# Residue replacements in a minibinder against a SAM-dependent DNA methyltransferase

The target was a SAM-dependent DNA methyltransferase from Hyphomicrobiales.

Target sequence: MSIQIIEREPTAAPRKSGIGAAMAGGKRGDGTTRPRQKDDWYPTPAEVTQALLGVLDVDGPVWEPCCGDGSLAEVIANAGHEVVGTDLVDRGYGMGHGKDFDVTRAKRLLAPNVITNPPFNIAAEIIEHLMGLNPDMMALLLKSTYWHAAERTPLFNRYPPSRIISLTWRVDFLNLKRPTMEVSWFVWEKDHKGPTTYELVGRPGGPKRRRGRPKGY

Starting minibinder: MIIDIRISPSNPEEVAEELDELMREYLEKYGKPVVFRFSAEDEEGEEAIEEVVDAIWEMIKKRR

Co-folded model of the target and the binder:
């Protein structure tokens, strides 16, 4: 029996996903102190996605499987690409019953190109699963040091990226005006031949200037 | 713009037609692309998402 159920938010009032609420649940014992927040809890700043699109030629539709509030997907859509978003909802954050789309269990790619900022704790599982589905291109935003781990060596030997695109600024995911994280786009391209290349990409529109910084640093 | 779509087993072509109509309407009215964000309550719904997305891509290809 086919039953169609469509839930729409009126005019850009996004439905609160369970991911943000689940990750924000009770910090370890600190209560009123300033506990470190997980970097996966906040939207991807638009400049991060814009930097990728400035050096990566995306051909065809895009799947954003960890889309959260859609901040990454909207930059891709505004750049003129068709985009479909999905997300996983953690039961612990009051979404109630049922489950949302789980990218690590997807049977098929929802688009030939994948671009996402995944939760770092499941990034290895995402790489393993989605590369098994043979995307045309996959780009994951990860900490620049993500692959500096002996236990991840077999994963990266099995699925070597084609490109590492390191962002030359520290990204302020928490919107606290104190940039805290060095990130890179890890890119896999189906027809890539040869070694992984490494490149640097600057902030779109130029670096935010600090007073008195000498040229040439 | 994000539109949240919760799917259970459904007719994918009918869903895709409705979503395409909505996307076109919002693009014309607001000049902004629409991103569909899908979710499902169970594995049958996850499979329905795949079918709906395939139907959407087929419709978009035919317009070109």
């Amino acid at each position: 029996m086919s039953i169609q159920i469509i839930e729409r938010e009126p005019t850009a009032a996004p439905r609160k996903s369970g991911i943000g609420a689940a990750m924000a649940g009770g910090k370890r014992g600190d209560g009123t102190t300033r506990p470190r927040q997980k970097d996966d809890w906040y939207p991807t700043p638009a400049e991060v996605t814009q930097a990728l699109l400035g050096v990566l030629d995306v051909d065809g539709p895009v799947w954003e499987p960890c889309c959260g509030d859609g901040s990454l997907a909207e930059v891709i859509a505004n750049a003129g690409h068709e985009v479909v978003g999905t997300d996983l909802v953690d039961r612990g954050y009051g979404m109630g019953h049922g489950k949302d789309f789980d990218v690590t269990r997807a049977k098929r790619l929802l688009a030939p190109n994948v671009i996402t900022n995944p939760p770092f704790n499941i990034a290895a599982e995402i790489i393993e699963h989605l590369m098994g589905l043979n995307p045309d291109m996959m780009a994951l935003l990860l900490k620049s040091t993500y692959w500096h781990a002996a236990e991840r060596t077999p994963l990266f030997n099995r699925y070597p990226p084609s490109r590492i695109i390191s962002l030359t600024w520290r990204v302020d995911f928490l919107n606290l005006k104190r940039p805290t994280m060095e990130v890179s786009w890890f890119v896999w391209e189906k027809d890539h031949k040869g070694p992984t290349t490494y490149e640097l990409v600057g902030r779109p529109g130029g670096p935010k200037r600090r007073r008195g910084r000498p040229k040439g640093y | 713009m994000i539109i949240d779509i919760r799917i259970s087993p459904s007719n994918p072509e009918e869903v895709a037609e409705e979503l395409d109509e909505l996307m076109r309407e919002y693009l014309e009215k607001y000049g902004k692309p629409v991103v569909f964000r899908f979710s499902a309550e169970d594995e049958e719904g996850e499979e329905a998402i795949e079918e709906v997305v395939d139907a959407i891509w087929e419709m978009i290809k035919k317009r070109r």

All structures and binding outcomes described here were predicted by computation, and none was measured experimentally.

## Round 1: I7L and E50K

Replacing I7 in the binder's first strand with leucine and E50 in its second helix with lysine gave a variant predicted to bind more weakly than the starting design. It could not be placed reliably on the target. I7 had made no consistent contact, whereas E50 had hydrogen-bonded to the backbone of target K107 and packed against R108 and L110. A lysine may have been repelled by this basic loop, although the two effects were not separated.

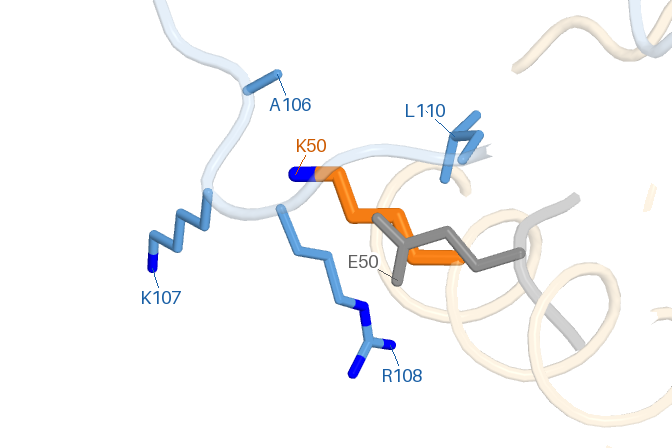
E50K near target A106, K107, R108 and L110, with the old side chain in gray, the new one in orange and the target's residues in blue. Dashes in these pictures mark polar contacts in a single prediction; only those that persist from model to model count as bonds in the text.

## Round 2: I2M and I5L

With I2M and I5L, both in the first strand, predicted binding was essentially unchanged. Binder I2 had rested against target G70 and E74; M2 rested against D69 and G70 and made a backbone hydrogen bond to E74. Binder I5 had only grazed target I6, while L5 packed against target I5. Elsewhere, binder L19 met target I3, and binder R37 formed a salt bridge with target D87. These contacts brought no net benefit, and the starting design remained the running best.

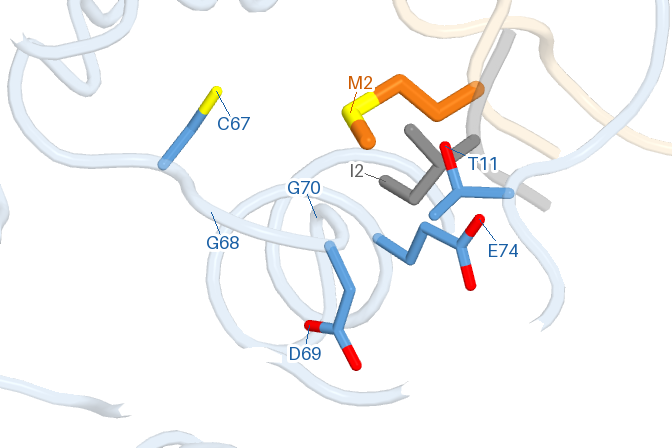
I2M with target T11, C67, G68, D69, G70 and E74.

## Round 3: R64N

The single replacement R64N, at the binder's C-terminus, was predicted to weaken binding. The arginine had formed a salt bridge with target E82, and the variant had no dependable binding pose. Asparagine is shorter and uncharged, so loss of that ion pair was the likely cause.

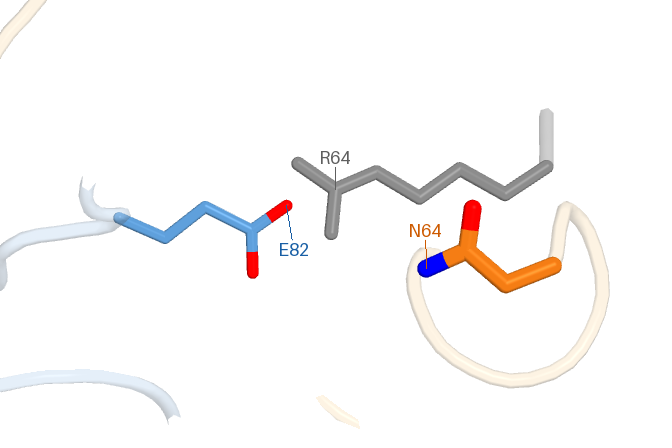
R64N beside target E82.

## Round 4: I7Y and E18M

I7Y in the first strand and E18M in the first helix together led to weaker predicted binding, with the binder's placement left uncertain. Neither original residue had touched the target consistently, so the contacts did not explain the result.

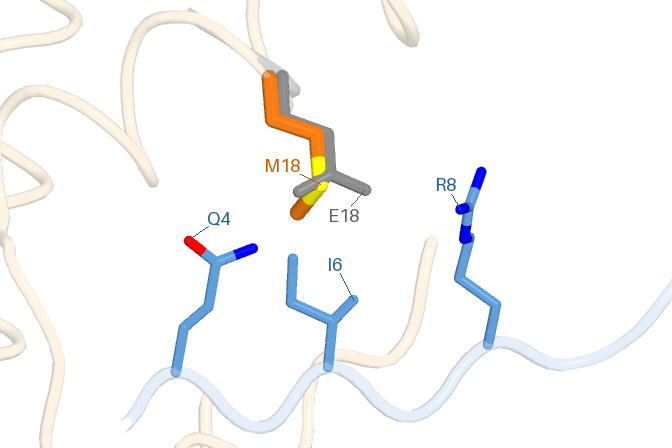
E18M near target Q4, I6 and R8, with the variant laid onto the earlier design's pose.

## Round 5: F38Y and R64D

A variant carrying F38Y in the second strand and R64D at the C-terminus was predicted to bind more weakly. No reliable complex emerged. Binder F38 had packed against target V84 and shared a backbone hydrogen bond with G85; tyrosine added a polar hydroxyl to this hydrophobic contact. Aspartate at position 64 put a negative charge where arginine had paired with target E82. Since losing R64 had been unfavorable on its own, the tyrosine could not be judged.

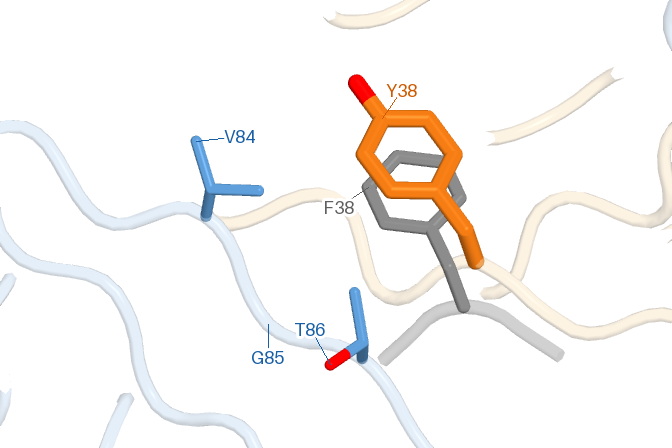
F38Y with target V84, G85 and T86.

## Round 6: E18F and V53N

Predicted binding also weakened with E18F in the first helix and V53N in the second, and the pose became ill-defined. Binder E18 had no regular partner on the target, but V53 had sat against target V84 and L110. Asparagine's amide would find little to hydrogen-bond with on those nonpolar side chains, which made V53N a plausible cause, though E18F may have contributed.

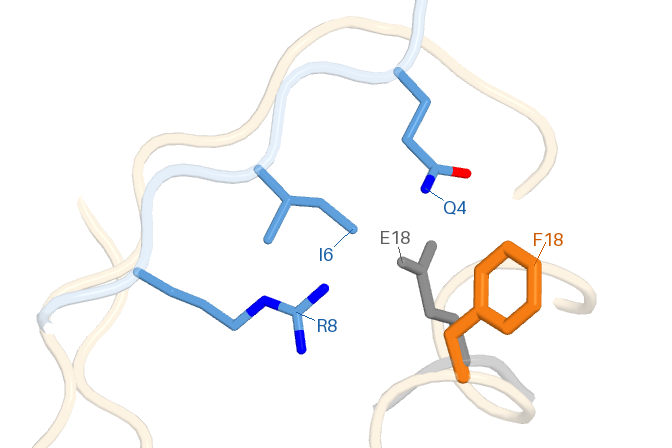
E18F near target Q4, I6 and R8, with the variant superimposed on the earlier design's pose.

## Round 7: S10W

S10W, in the loop after the first strand, gave a binder predicted to hold the target more weakly. The serine had only brushed target S2 and I3, and the variant could not be positioned with confidence. The bulky indole may have crowded the target's N-terminus or distorted the loop, but the contacts did not settle this.

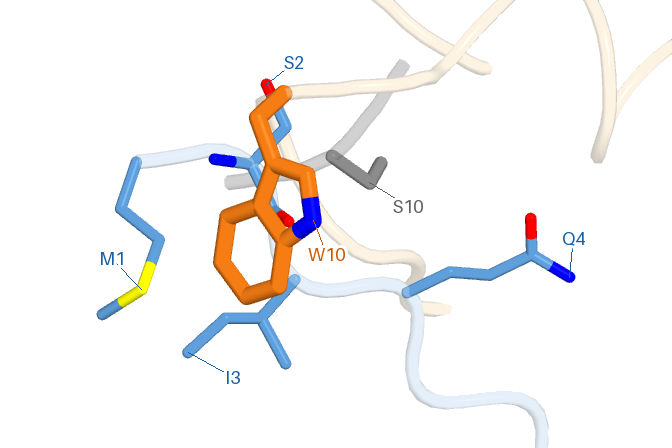
S10W near target M1, S2, I3 and Q4, with the variant overlaid on the earlier design's pose.

## Round 8: F38Q and R64I

Weaker binding was predicted for F38Q in the second strand combined with R64I at the C-terminus, and no trustworthy pose was found. Glutamine substituted a flexible polar side chain for the ring that had covered target V84, while isoleucine could not form the salt bridge with target E82. Either change could have accounted for the loss.

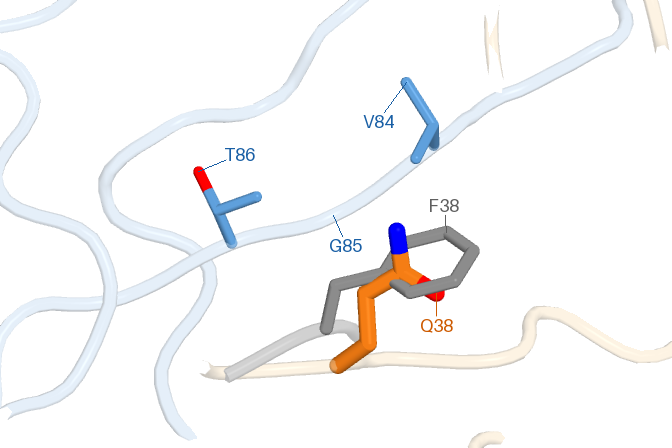
F38Q near target V84, G85 and T86, with the variant laid onto the earlier design's pose.

## Round 9: E18T and R64H

The variant with E18T in the first helix and the terminal R64H was predicted to bind more weakly, its orientation on the target unresolved. Binder E18 had made no lasting contact. Histidine, shorter than arginine and mostly neutral at physiological pH, was probably a poor partner for target E82.

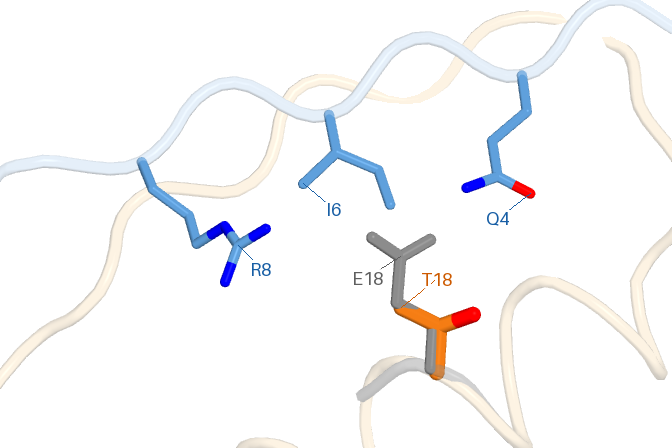
E18T near target Q4, I6 and R8, with the variant superimposed on the earlier design's pose.

## Round 10: E41T and R64L

E41T, in the loop after the second strand, together with R64L was predicted to loosen binding and left no well-defined pose. Binder E41 had made only glancing contact with target K99, whereas leucine at position 64 removed the charge that complemented target E82. Every replacement of R64 so far had accompanied weaker predicted binding, consistent with a need for that salt bridge.

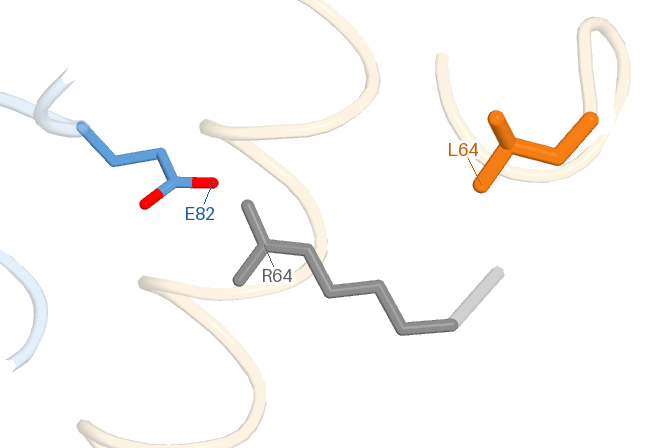
R64L beside target E82, with the variant overlaid on the earlier design's pose.

## Round 11: M1G

With M1G at the start of the first strand, the binder was predicted to bind more tightly and became the running best. Glycine preserved methionine's backbone hydrogen bond to target E74, an interaction that needs no side chain. Elsewhere, binder E50 gained packing against target F101, binder P33 lost contact with target N78, and binder R37 came close to the like-charged target R15. These mixed shifts did not clearly explain the gain; shedding the side chain may have let the binder settle differently.

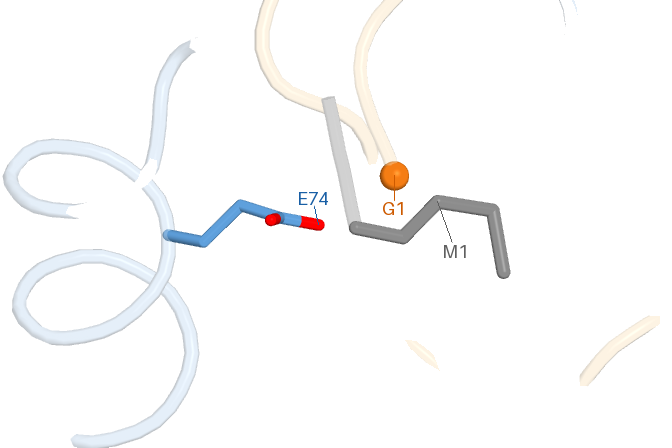
M1G beside target E74.

## Round 12: F36L and E50D

F36L in the second strand and E50D in the second helix produced a variant predicted to bind far more weakly than the running best. It lacked a credible pose. Binder F36 had contributed a backbone hydrogen bond to target G85, which leucine could in principle retain. E50 had packed against target F101, R108 and L110 and formed a salt bridge with R108. Aspartate kept the charge but was one methylene shorter, possibly too short to maintain these contacts.

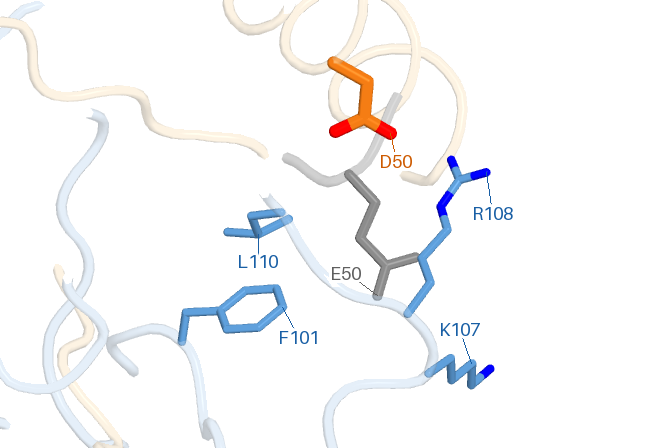
E50D near target F101, K107, R108 and L110, with the variant laid onto the earlier design's pose.

## Round 13: F36L and R37V

Combining F36L with the adjacent R37V gave a design predicted to bind far more tightly, and both replacements were carried forward. L36 kept the backbone hydrogen bond to target G85. Binder R37 had packed against target C67 and G85 and hydrogen-bonded to the backbone of G68, but it had also lain near target R8 and R15. Valine kept the packing while giving up the hydrogen bond and the positive charge. Binder V35 additionally reached target V84, and binder I49 reached target L110.

Relief of charge repulsion, along with valine's preference for strands, offered a likely explanation, although neither replacement was tried alone. The tolerance of L36 here also pointed to E50D as the liability in round 12.

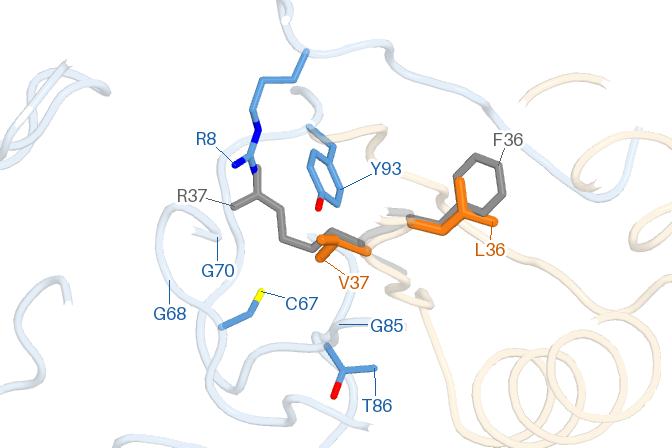
R37V and F36L with target R8, C67, G68, G70, G85, T86 and Y93.

## Round 14: S39P

Binding was predicted to be far weaker after S39P in the second strand, and the complex could no longer be modelled with confidence. The serine had only skimmed target K99 and D100, so little direct contact was at stake. Proline lacks an amide hydrogen and restricts the backbone, and it may have disrupted the strand just beside binder F38, which paired with target G85.

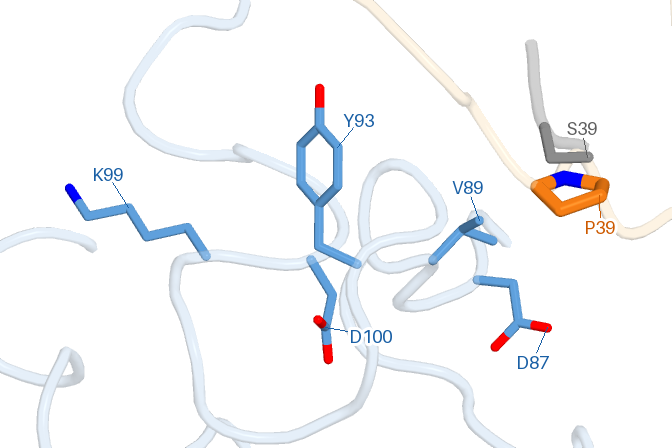
S39P with target D87, V89, Y93, K99 and D100.

## Round 15: A40P and E41M

A40P at the end of the second strand and E41M in the following loop yielded tighter predicted binding, and this design became the running best. Binder A40 had made a backbone hydrogen bond with target K99; P40 instead packed against K99 and D100. Binder E41 had lightly touched target G98 and K99, whereas M41 packed against target I3 and Q4. Binder V37 gained contact with target T86, and binder V35 lost its contact with target V84.

Proline may have suited the strand's end better than its interior, and methionine offered a nonpolar surface to the target's N-terminal strand. Their separate contributions remained unknown.

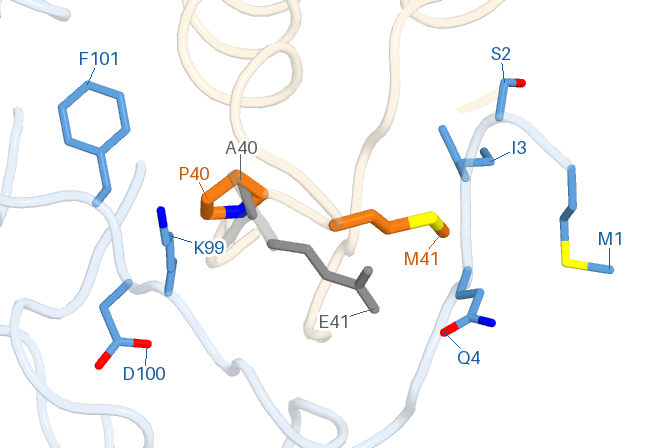
E41M and A40P with target M1, S2, I3, Q4, K99, D100 and F101.

## Round 16: G1N and D4Q

The first-strand replacements G1N and D4Q were predicted to make the binder bind more weakly, so the running best was retained. N1 preserved the backbone hydrogen bond to target E74. Binder Q4 kept the aspartate's backbone pairing with target I6 and its packing against I6 and Y93, but lost both the salt bridge and the packing with target R8. Binder I2 also lost contact with target G70. The missing negative charge was the most evident explanation, though restoring a side chain at position 1 may also have mattered.

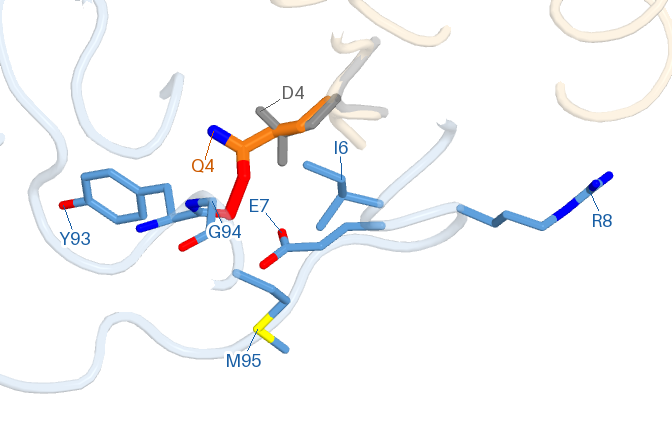
D4Q with target I6, E7, R8, Y93, G94 and M95.

## The final design

The best design overall came from round 15 and carried M1G, F36L, R37V, A40P and E41M. It was predicted to bind far more tightly than the starting design, with a confidently modelled interface.

Final sequence: GIIDIRISPSNPEEVAEELDELMREYLEKYGKPVVLVFSPMDEEGEEAIEEVVDAIWEMIKKRR

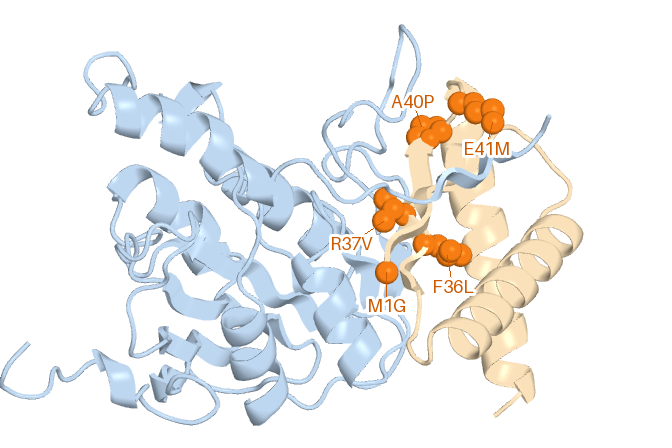
The whole final complex, with the target in pale blue, the binder in pale orange and the side chains that differ from the start as orange spheres.

## What the predictions favored against this target

The predictions favored a binder that paired its backbone with two target strands. Binder D4, R6 and S8 hydrogen-bonded to target I6, Q4 and S2, respectively, while binder L36 and F38 hydrogen-bonded to target G85. Glycine suited position 1, where only the backbone engaged target E74.

Nonpolar side chains covered much of the modelled interface. Binder V37 lay against target C67, G85 and T86, F38 against V84, and P40 and M41 against K99 and D100 and against I3 and Q4, respectively. From the second helix, I49 and V53 packed on target L110, and W57 spanned target P61, E82, V83, V84 and A111, although neither I49 nor W57 was varied.

The favored charges complemented those of the target: aspartate at binder position 4 for target R8, glutamate at 50 for target R108, and arginine at 64 for target E82. Only the last was supported by a single replacement.

The predictions argued directly against tryptophan at binder position 10 and proline at 39. Less certainly, because the evidence came from paired replacements, they disfavored a positive charge at 37, polar residues at 38 and 53, a neutral residue at 4, and a shorter or positively charged side chain at 50.